# Reviewing a minibinder against a Bacillaceae thioredoxin-related protein

The target is a thioredoxin-related protein from Bacillaceae, possibly a single domain of it. Its site is a face of beta strands, carrying both acidic and hydrophobic side chains, bordered by loops.

Target sequence: MRKKLLGSCLFLLFLLISACSNNEDVITKAVEELDYDVLVPSYIPAEFELEEVVFEGDLVLLSYTNADNSAYIEITQRQYASSLNTEKLLEFTETGDDPYEVIPHLSYLMVNNYVGEYKVNDNSDNISFQFIPASAEIDWHPFYWVNSVGIDEEEFQKVIKSLE

Starting binder, 90 residues: NEEDYVEFLEKLFGFNEEEAKVAYEFLKDDDELYEIFEEFLKEIQNGDDESEAKKEIRKIFRRMYRSDDGTDMNEIIYEVRERLIEINAQ

Predicted structure:
């Protein structure tokens, strides 16, 4: 992992420099090339600006940060990797059965046409929503991950509700 | 030590304490991840500021998730969550 991680990181940085001219061009290319719906928030708290857009393979990453880099919102999207139990999430959309009901600060949540795992971690000032389309096929679906540090729950909810 | 590594896992994967302890049980023997942890400690040794630790964790996460290891990170998160469900279901 040491050699692979360092080597991969160097190649990714090189490809980013070579491939990107500006953030909107990268998003447009990703939308054209990828088979899943690339999501972009229409709401971001005013103190944040889009810092970076990454498109590599099936991965799209949107990174927003405040002026001193003390807070951030990252939106990660991919087709071929998921941390979620898709069957349980889809079952939740029909039954409301949440297997995390007894685990504090972790729950299933539906937002718009998406269903996922919602987590608030006060120790790290972190809020996370990992989700899939509520219409997902068990065998084939995108995976989305909105992760933040330094914003409150109300602002986080506005961001995820604004994804299109 | 174990406590510091558990805290590192909390920060890297966004785990709460219970999740990170579960993850520790199957990650404690992963030499590659442990070396990343040691590098993290060295990078923050002169900064006691939690803000510096958050910045360094963000760099590590992005490096790992953008590489071929990104699939492995999602699989770790999935396995931890499944084990938590089993533990709480008794």
């Amino acid at each position: 992992m040491r050699k692979k991680l360092l080597g991969s990181c160097l190649f990714l940085l090189f490809l980013l420099i070579s491939a990107c001219s500006n953030n909107e061009d990268v998003i447009t290319k990703a939308v054209e090339e990828l088979d899943y719906d690339v999501l972009v928030p229409s709401y971001i708290p005013a103190e944040f600006e889009l810092e970076e857009v990454v498109f590599e393979g099936d991965l799209v990453l949107l990174s927003y940060t405040n002026a001193d880099n003390s807070a951030y919102i990252e939106i990660t999207q991919r087709q071929y990797a998921s941390s979620l139990n898709t069957e349980k999430l889809l079952e939740f959309t029909e039954t409301g059965d949440d297997p995390y009901e007894v685990i504090p600060h972790l729950s299933y949540l539906m937002v718009n046409n998406y269903v996922g795992e919602y987590k608030v971690n006060d120790n790290s000032d972190n809020i996370s929503f990992q989700f899939i389309p509520a219409s997902a096929e068990i065998d084939w679906h995108p995976f989305y991950w909105v992760n933040s540090v330094g914003i409150d729950e109300e602002e986080f909810q506005k961001v995820i509700k604004s994804l299109e | 030590n174990e406590e510091d590594y558990v805290e590192f896992l909390e920060k890297l994967f966004g785990f709460n304490e219970e999740e990170a302890k579960v993850a520790y049980e199957f990650l404690k023997d992963d030499d590659e991840l442990y070396e990343i942890f040691e590098e993290f400690l060295k990078e923050i040794q002169n900064g006691d500021d939690e803000s510096e630790a958050k910045k360094e964790i963000r760099k590590i996460f992005r490096r790992m998730y953008r590489s071929d290891d990104g699939t492995d990170m999602n699989e770790i998160i999935y396995e931890v969550r499944e084990r938590l469900i089993e533990i709480n279901a008794q």

All structures and binding outcomes here are computational predictions, not experimental measurements. The binder meets the site mainly through helices 4 and 5, with help from a loop near its N terminus. Each trial mutates the reference, meaning the best binder so far, and is compared with it.

## The acidic strands and their surroundings

Trial 1 combines K55Q, R66K and R81V. K55 rests against target N69, while R66 covers target V54 and L59 and pairs with E56. R81 lies against target Y100 and L106 and forms a salt bridge with E117, close to the like-charged K119. The calculation strongly disfavors the set, and no reliable pose emerges. Valine lacks the reach and charge to pair with E117, a plausible cause, though the other mutations may contribute.

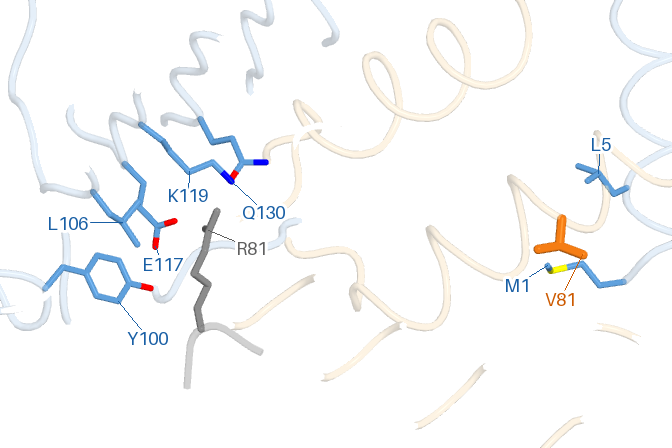
R81V near target Y100, L106, E117 and K119, with the old side chain gray, the new one orange and target residues blue. Dashes in these pictures mark polar contacts in a single prediction; some don't hold up in repeat predictions, and the text doesn't count them.

Trial 2 makes F61L and I85V. F61 sits against target W145, and I85 against target P99 and Y100. The pair is predicted to impair binding, leaving the binder's placement uncertain. Both replacements stay hydrophobic but are smaller, so they may fill these surfaces less well.

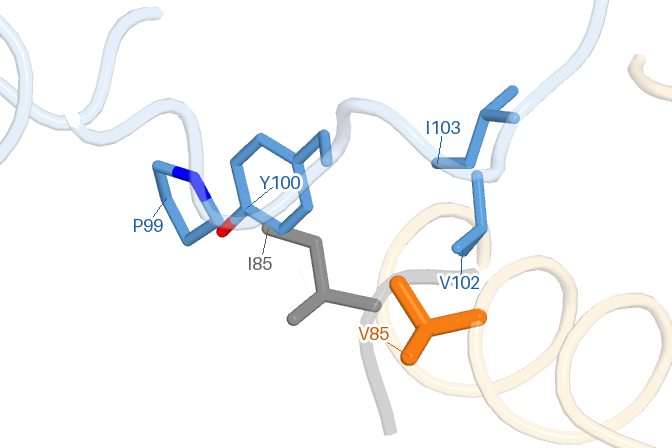
I85V beside target P99, Y100, V102 and I103.

In trial 3, E35A and E50D alter residues with no persistent target contact, and R62W replaces an arginine bridging target E52 and E74. This is predicted to be very damaging, with no dependable bound structure. Tryptophan probably suits the acidic patch poorly, since it adds bulk without balancing the charge.

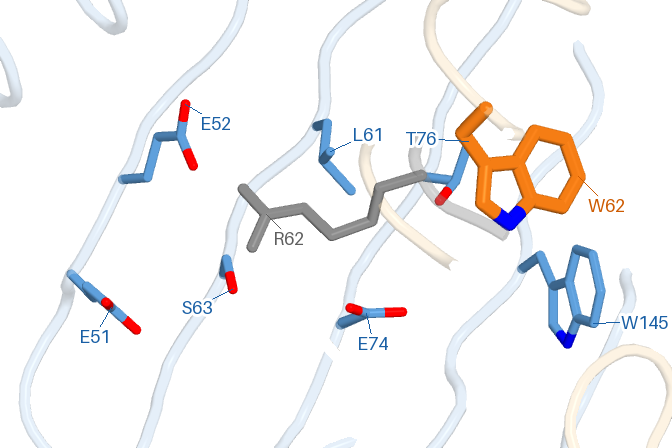
R62W among target E51, E52, L61 and E74.

Trial 4 joins R62G and E35A to N16S, whose original asparagine only grazes target N121. Again the calculation strongly disfavors the variant and cannot place it reliably. Glycine removes the salt bridges and may destabilize helix 4. Losing R62 could explain this trial and the previous one, although both also contain E35A.

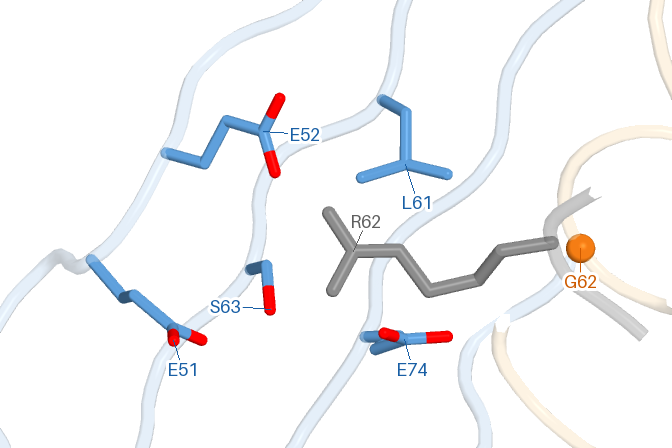
R62G facing target E51, E52, S63 and E74.

Trial 5 tests E19H and R58K. E19 pairs with target K119. R58 pairs with target E51 and E74, hydrogen-bonds to S63 and lies against Y72. Predicted binding is severely impaired, and the pose is unresolved. Lysine keeps the charge but lacks arginine's flat, hydrogen-bonding guanidinium group, while histidine gives up the charge that complements K119. Either loss could matter.

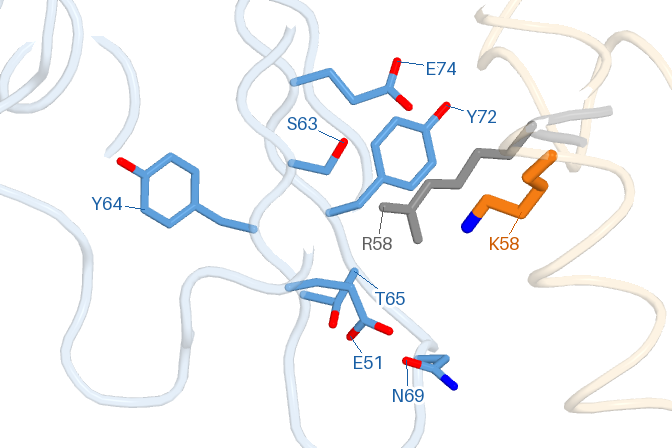
R58K near target E51, S63, Y72 and E74.

## The binder's loops and the flanks of the site

Trial 6 makes D30N alone, at a loop position with no lasting target contact. It is predicted to be advantageous and becomes the reference. N30 also stays clear of the target, but the binder's G14 backbone gains a hydrogen bond to target N121, and E19 gains one to target H105. Removing a negative charge may act indirectly, but the contacts do not show how.

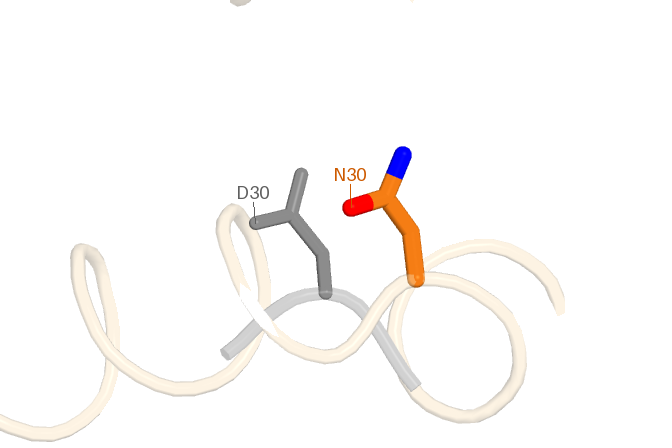
D30N, with no target residue close enough to be drawn.

Trial 7 pairs N16S with E82D. In the reference, N16 brushes target H105 and N121, and E82 forms a salt bridge with target K88. The calculation strongly disfavors the pair and yields no trustworthy pose. Both side chains become shorter and may fall short of their partners, though such modest contacts hardly explain so large a drop.

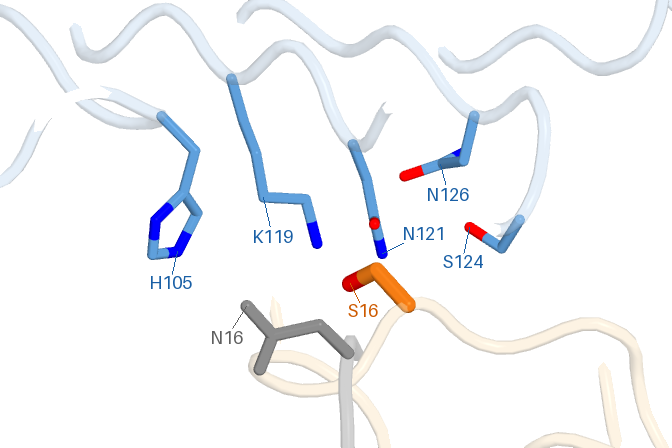
N16S near target H105, K119 and N121.

Trial 8 introduces R58Y, R62K and R81G. Here R58 engages target Y72 and E74, R62 engages target E52, S63 and E74, and R81 reaches target Y100, L106, E117 and Q130. The combination is predicted to be highly damaging, with no settled binding position. Only the lysine retains a positive charge, so the binder probably matches the target's glutamates much less well.

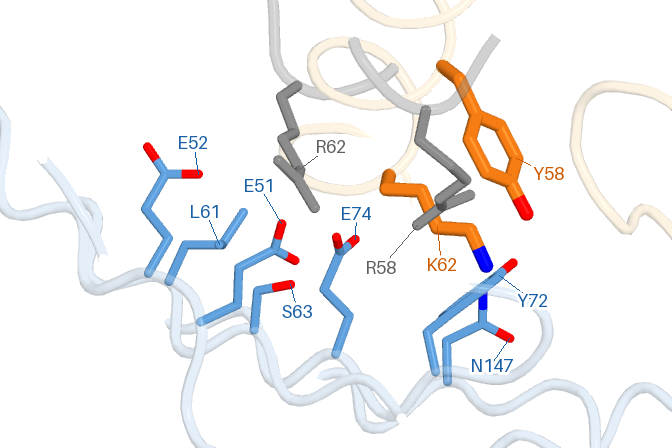
R62K and R58Y opposite target E51, E52, Y72 and E74.

Trial 9 comprises G14Y, E19M and Y78N. The G14 backbone hydrogen-bonds to target K119 and N121, E19 contacts target H105 and K119, and Y78 covers target S83, L84 and N85. A large impairment of binding is predicted, and the complex cannot be modelled with confidence. Tyrosine may distort a loop that needs glycine's flexibility, methionine cannot form a salt bridge, and asparagine offers less packing surface. Their effects cannot be separated.

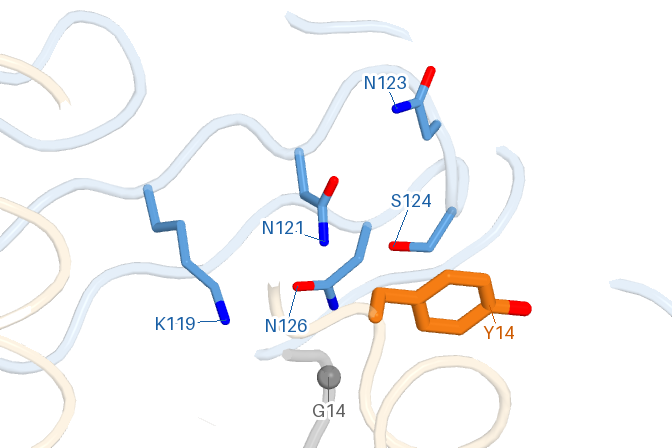
G14Y beside target K119, N121 and N123.

## The central sheet and the adjoining loop

Trial 10 brings together D48S, R62Y and N74Y. D48 has no regular target partner, R62 holds target E52, S63 and E74, and N74 touches target S82 and S83. The set is heavily disfavored by the calculation and lacks a credible pose. As with the earlier replacements at binder position 62, losing arginine is a likely cause.

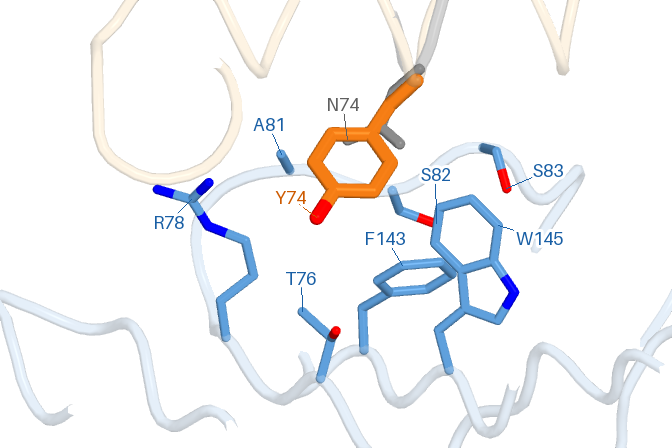
N74Y near target R78, S82, S83, F143 and W145.

Trial 11 makes R58L and N88V. R58 contacts target Y72 and E74, and N88 leans on target I103. The pair is predicted to be very damaging, and its placement is unreliable. Leucine might still pack against Y72 but cannot pair with E74. Together with the lysine and tyrosine variants, this suggests that arginine's charge and shape both count.

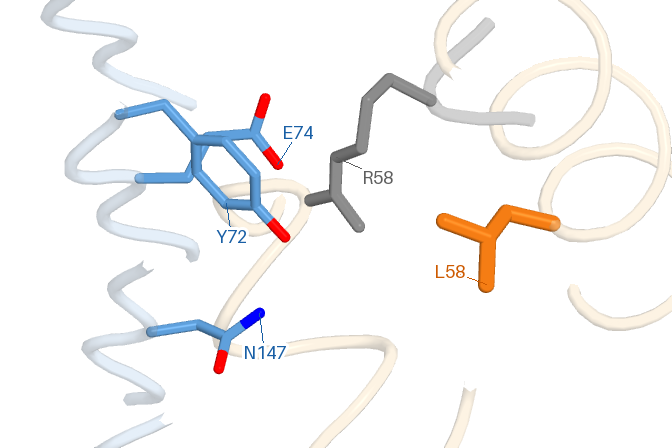
R58L near target Y72, E74 and N147.

Trial 12 combines Y65Q with N74Y. Y65 lies across target L59, T76, R78 and W145, with a backbone hydrogen bond to R78, and N74 touches target S82 and S83. The calculation favors this pair, and it becomes the reference. Q65 keeps the backbone bond and hydrogen-bonds to target T76, while Y74 spreads over target R78, A81, S82, S83, F143 and W145. The binder's F15 backbone gains a bond to target N121, and K55 leaves target N69.

The new ring plausibly takes over hydrophobic surface that Y65 vacates, although neither mutation is tested alone. The result also shows that N74Y can be accommodated, so it need not be the cause of the drop in trial 10.

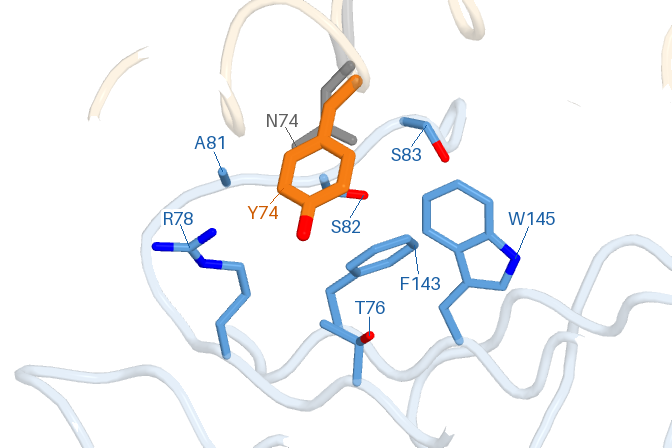
N74Y with target R78, A81, S83, F143 and W145.

## Helix 5 and the rim of the site

Trial 13 applies E19Y, Y78F and R81M. E19 contacts target H105 and K119, Y78 covers target S83 to N85, and R81 contacts target Y100, L106, E117 and Q130. The calculation strongly disfavors the set, and no convincing pose remains. Losing the salt bridges to K119 and E117 is a reasonable explanation, though the missing tyrosine hydroxyl could also matter.

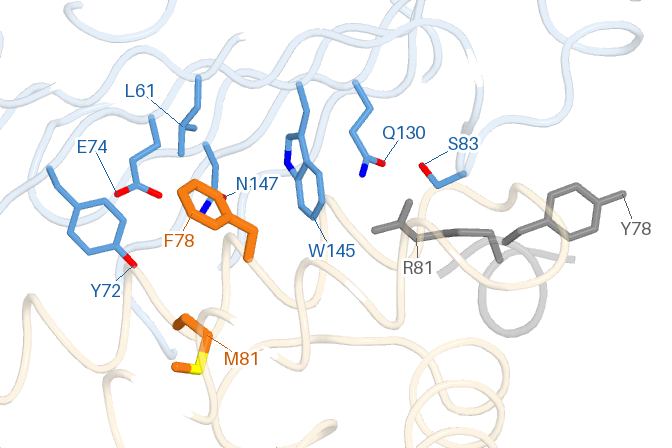
R81M and Y78F, with target residues including S83, Q130 and W145.

Trial 14 makes G70V, R81K and N88Y. G70 has no stable target contact, R81 has the partners just described, and N88 touches target V102 and I103. The set is predicted to improve binding and is carried forward. V70 now meets target R78, and Y88 extends its packing to target P104. K81 retains the contacts with target Y100, L106, E117 and Q130, adds a hydrogen bond to the S83 backbone, and no longer shows the close like-charge approach to K119.

Elsewhere, binder K55, R62 and Q65 pick up packing against target N69, L61 and L59, respectively. Binder E82 loses target N85 and K88, and I85 loses target P99. Unlike valine, glycine or methionine, lysine preserves the charge at position 81, which may let the added packing pay off. No single mutation can be credited.

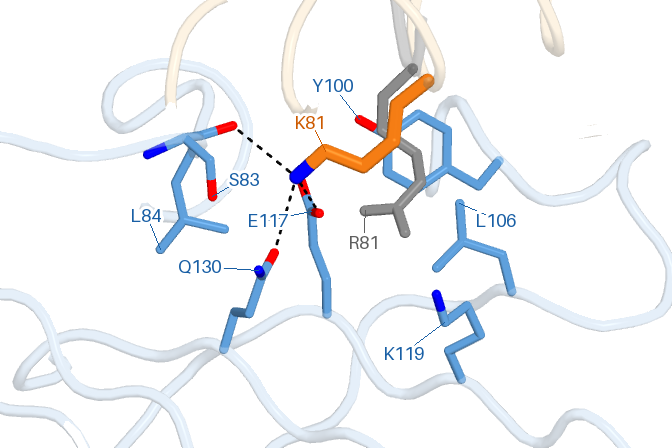
R81K among target S83, Y100, L106, E117 and Q130.

Trial 15 tests F13L alone, at a helix 1 residue that just skims target K119 and W145. It is predicted to impair binding greatly. L13 makes no consistent target contact, binder N16 and E19 lose their hydrogen bonds to target H105, and K81 comes off target L106. The phenylalanine may therefore support the binder's own structure, positioning the residues that do touch the target.

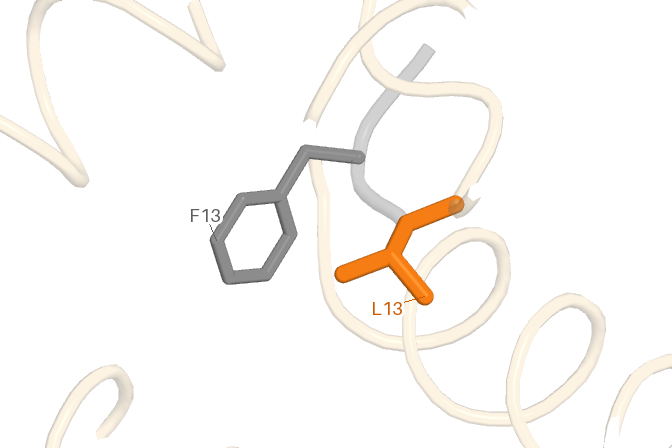
F13L, with no target residue near enough to be shown.

Trial 16 combines F13L with F15Y and S51H. F13 lightly touches target K119 and W145, the F15 backbone bonds to target N121, and S51 bonds to the backbone of target D68. The calculation disfavors the set, though less severely than F13L alone. L13 grazes K119, Y15 keeps the backbone bond, and H51 trades the D68 bond for packing against target S70. The added mutations may partly offset F13L, but the contacts do not reveal which one helps.

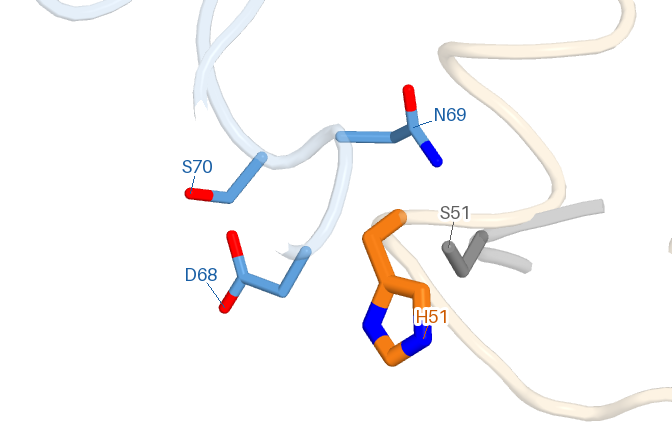
S51H beside target D68, N69 and S70.

## The interface as a whole

The best design comes from trial 14 and carries D30N, Y65Q, G70V, N74Y, R81K and N88Y. It is strongly favored over the start by the calculation, and its interface is modelled with confidence.

Final binder sequence: NEEDYVEFLEKLFGFNEEEAKVAYEFLKDNDELYEIFEEFLKEIQNGDDESEAKKEIRKIFRRMQRSDDVTDMYEIIYEVKERLIEIYAQ

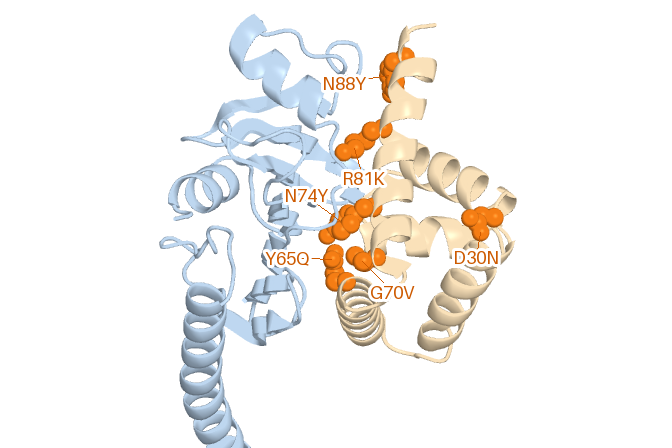
The whole final complex, with the target pale blue, the binder pale orange and side chains that differ from the start as orange spheres.

The predictions favor arginine at binder positions 58 and 62, facing the target's E51, E52 and E74 patch. Every variant replacing either is strongly disfavored, even with lysine, although each also carries other mutations. Binder position 81 appears to need a long, positive side chain for target E117, and here lysine serves. The favored designs also retain binder R66 opposite target E56 and binder E19 opposite target K119.

Around these charges, the predictions favor broad packing: binder F61, Y74 and I77 around target W145, Y78 over target S83 to N85, and I85 and Y88 along target Y100 to P104. Binder Q65 and V70 fit beside target R78, and the backbone of binder G14 and F15 bonds to target K119 and N121.

The calculations argue against neutralizing the salt-bridging residues or shrinking binder F61 and I85 together. They also favor keeping F13 and N30 in the binder, since both influence predicted binding with little or no direct contact.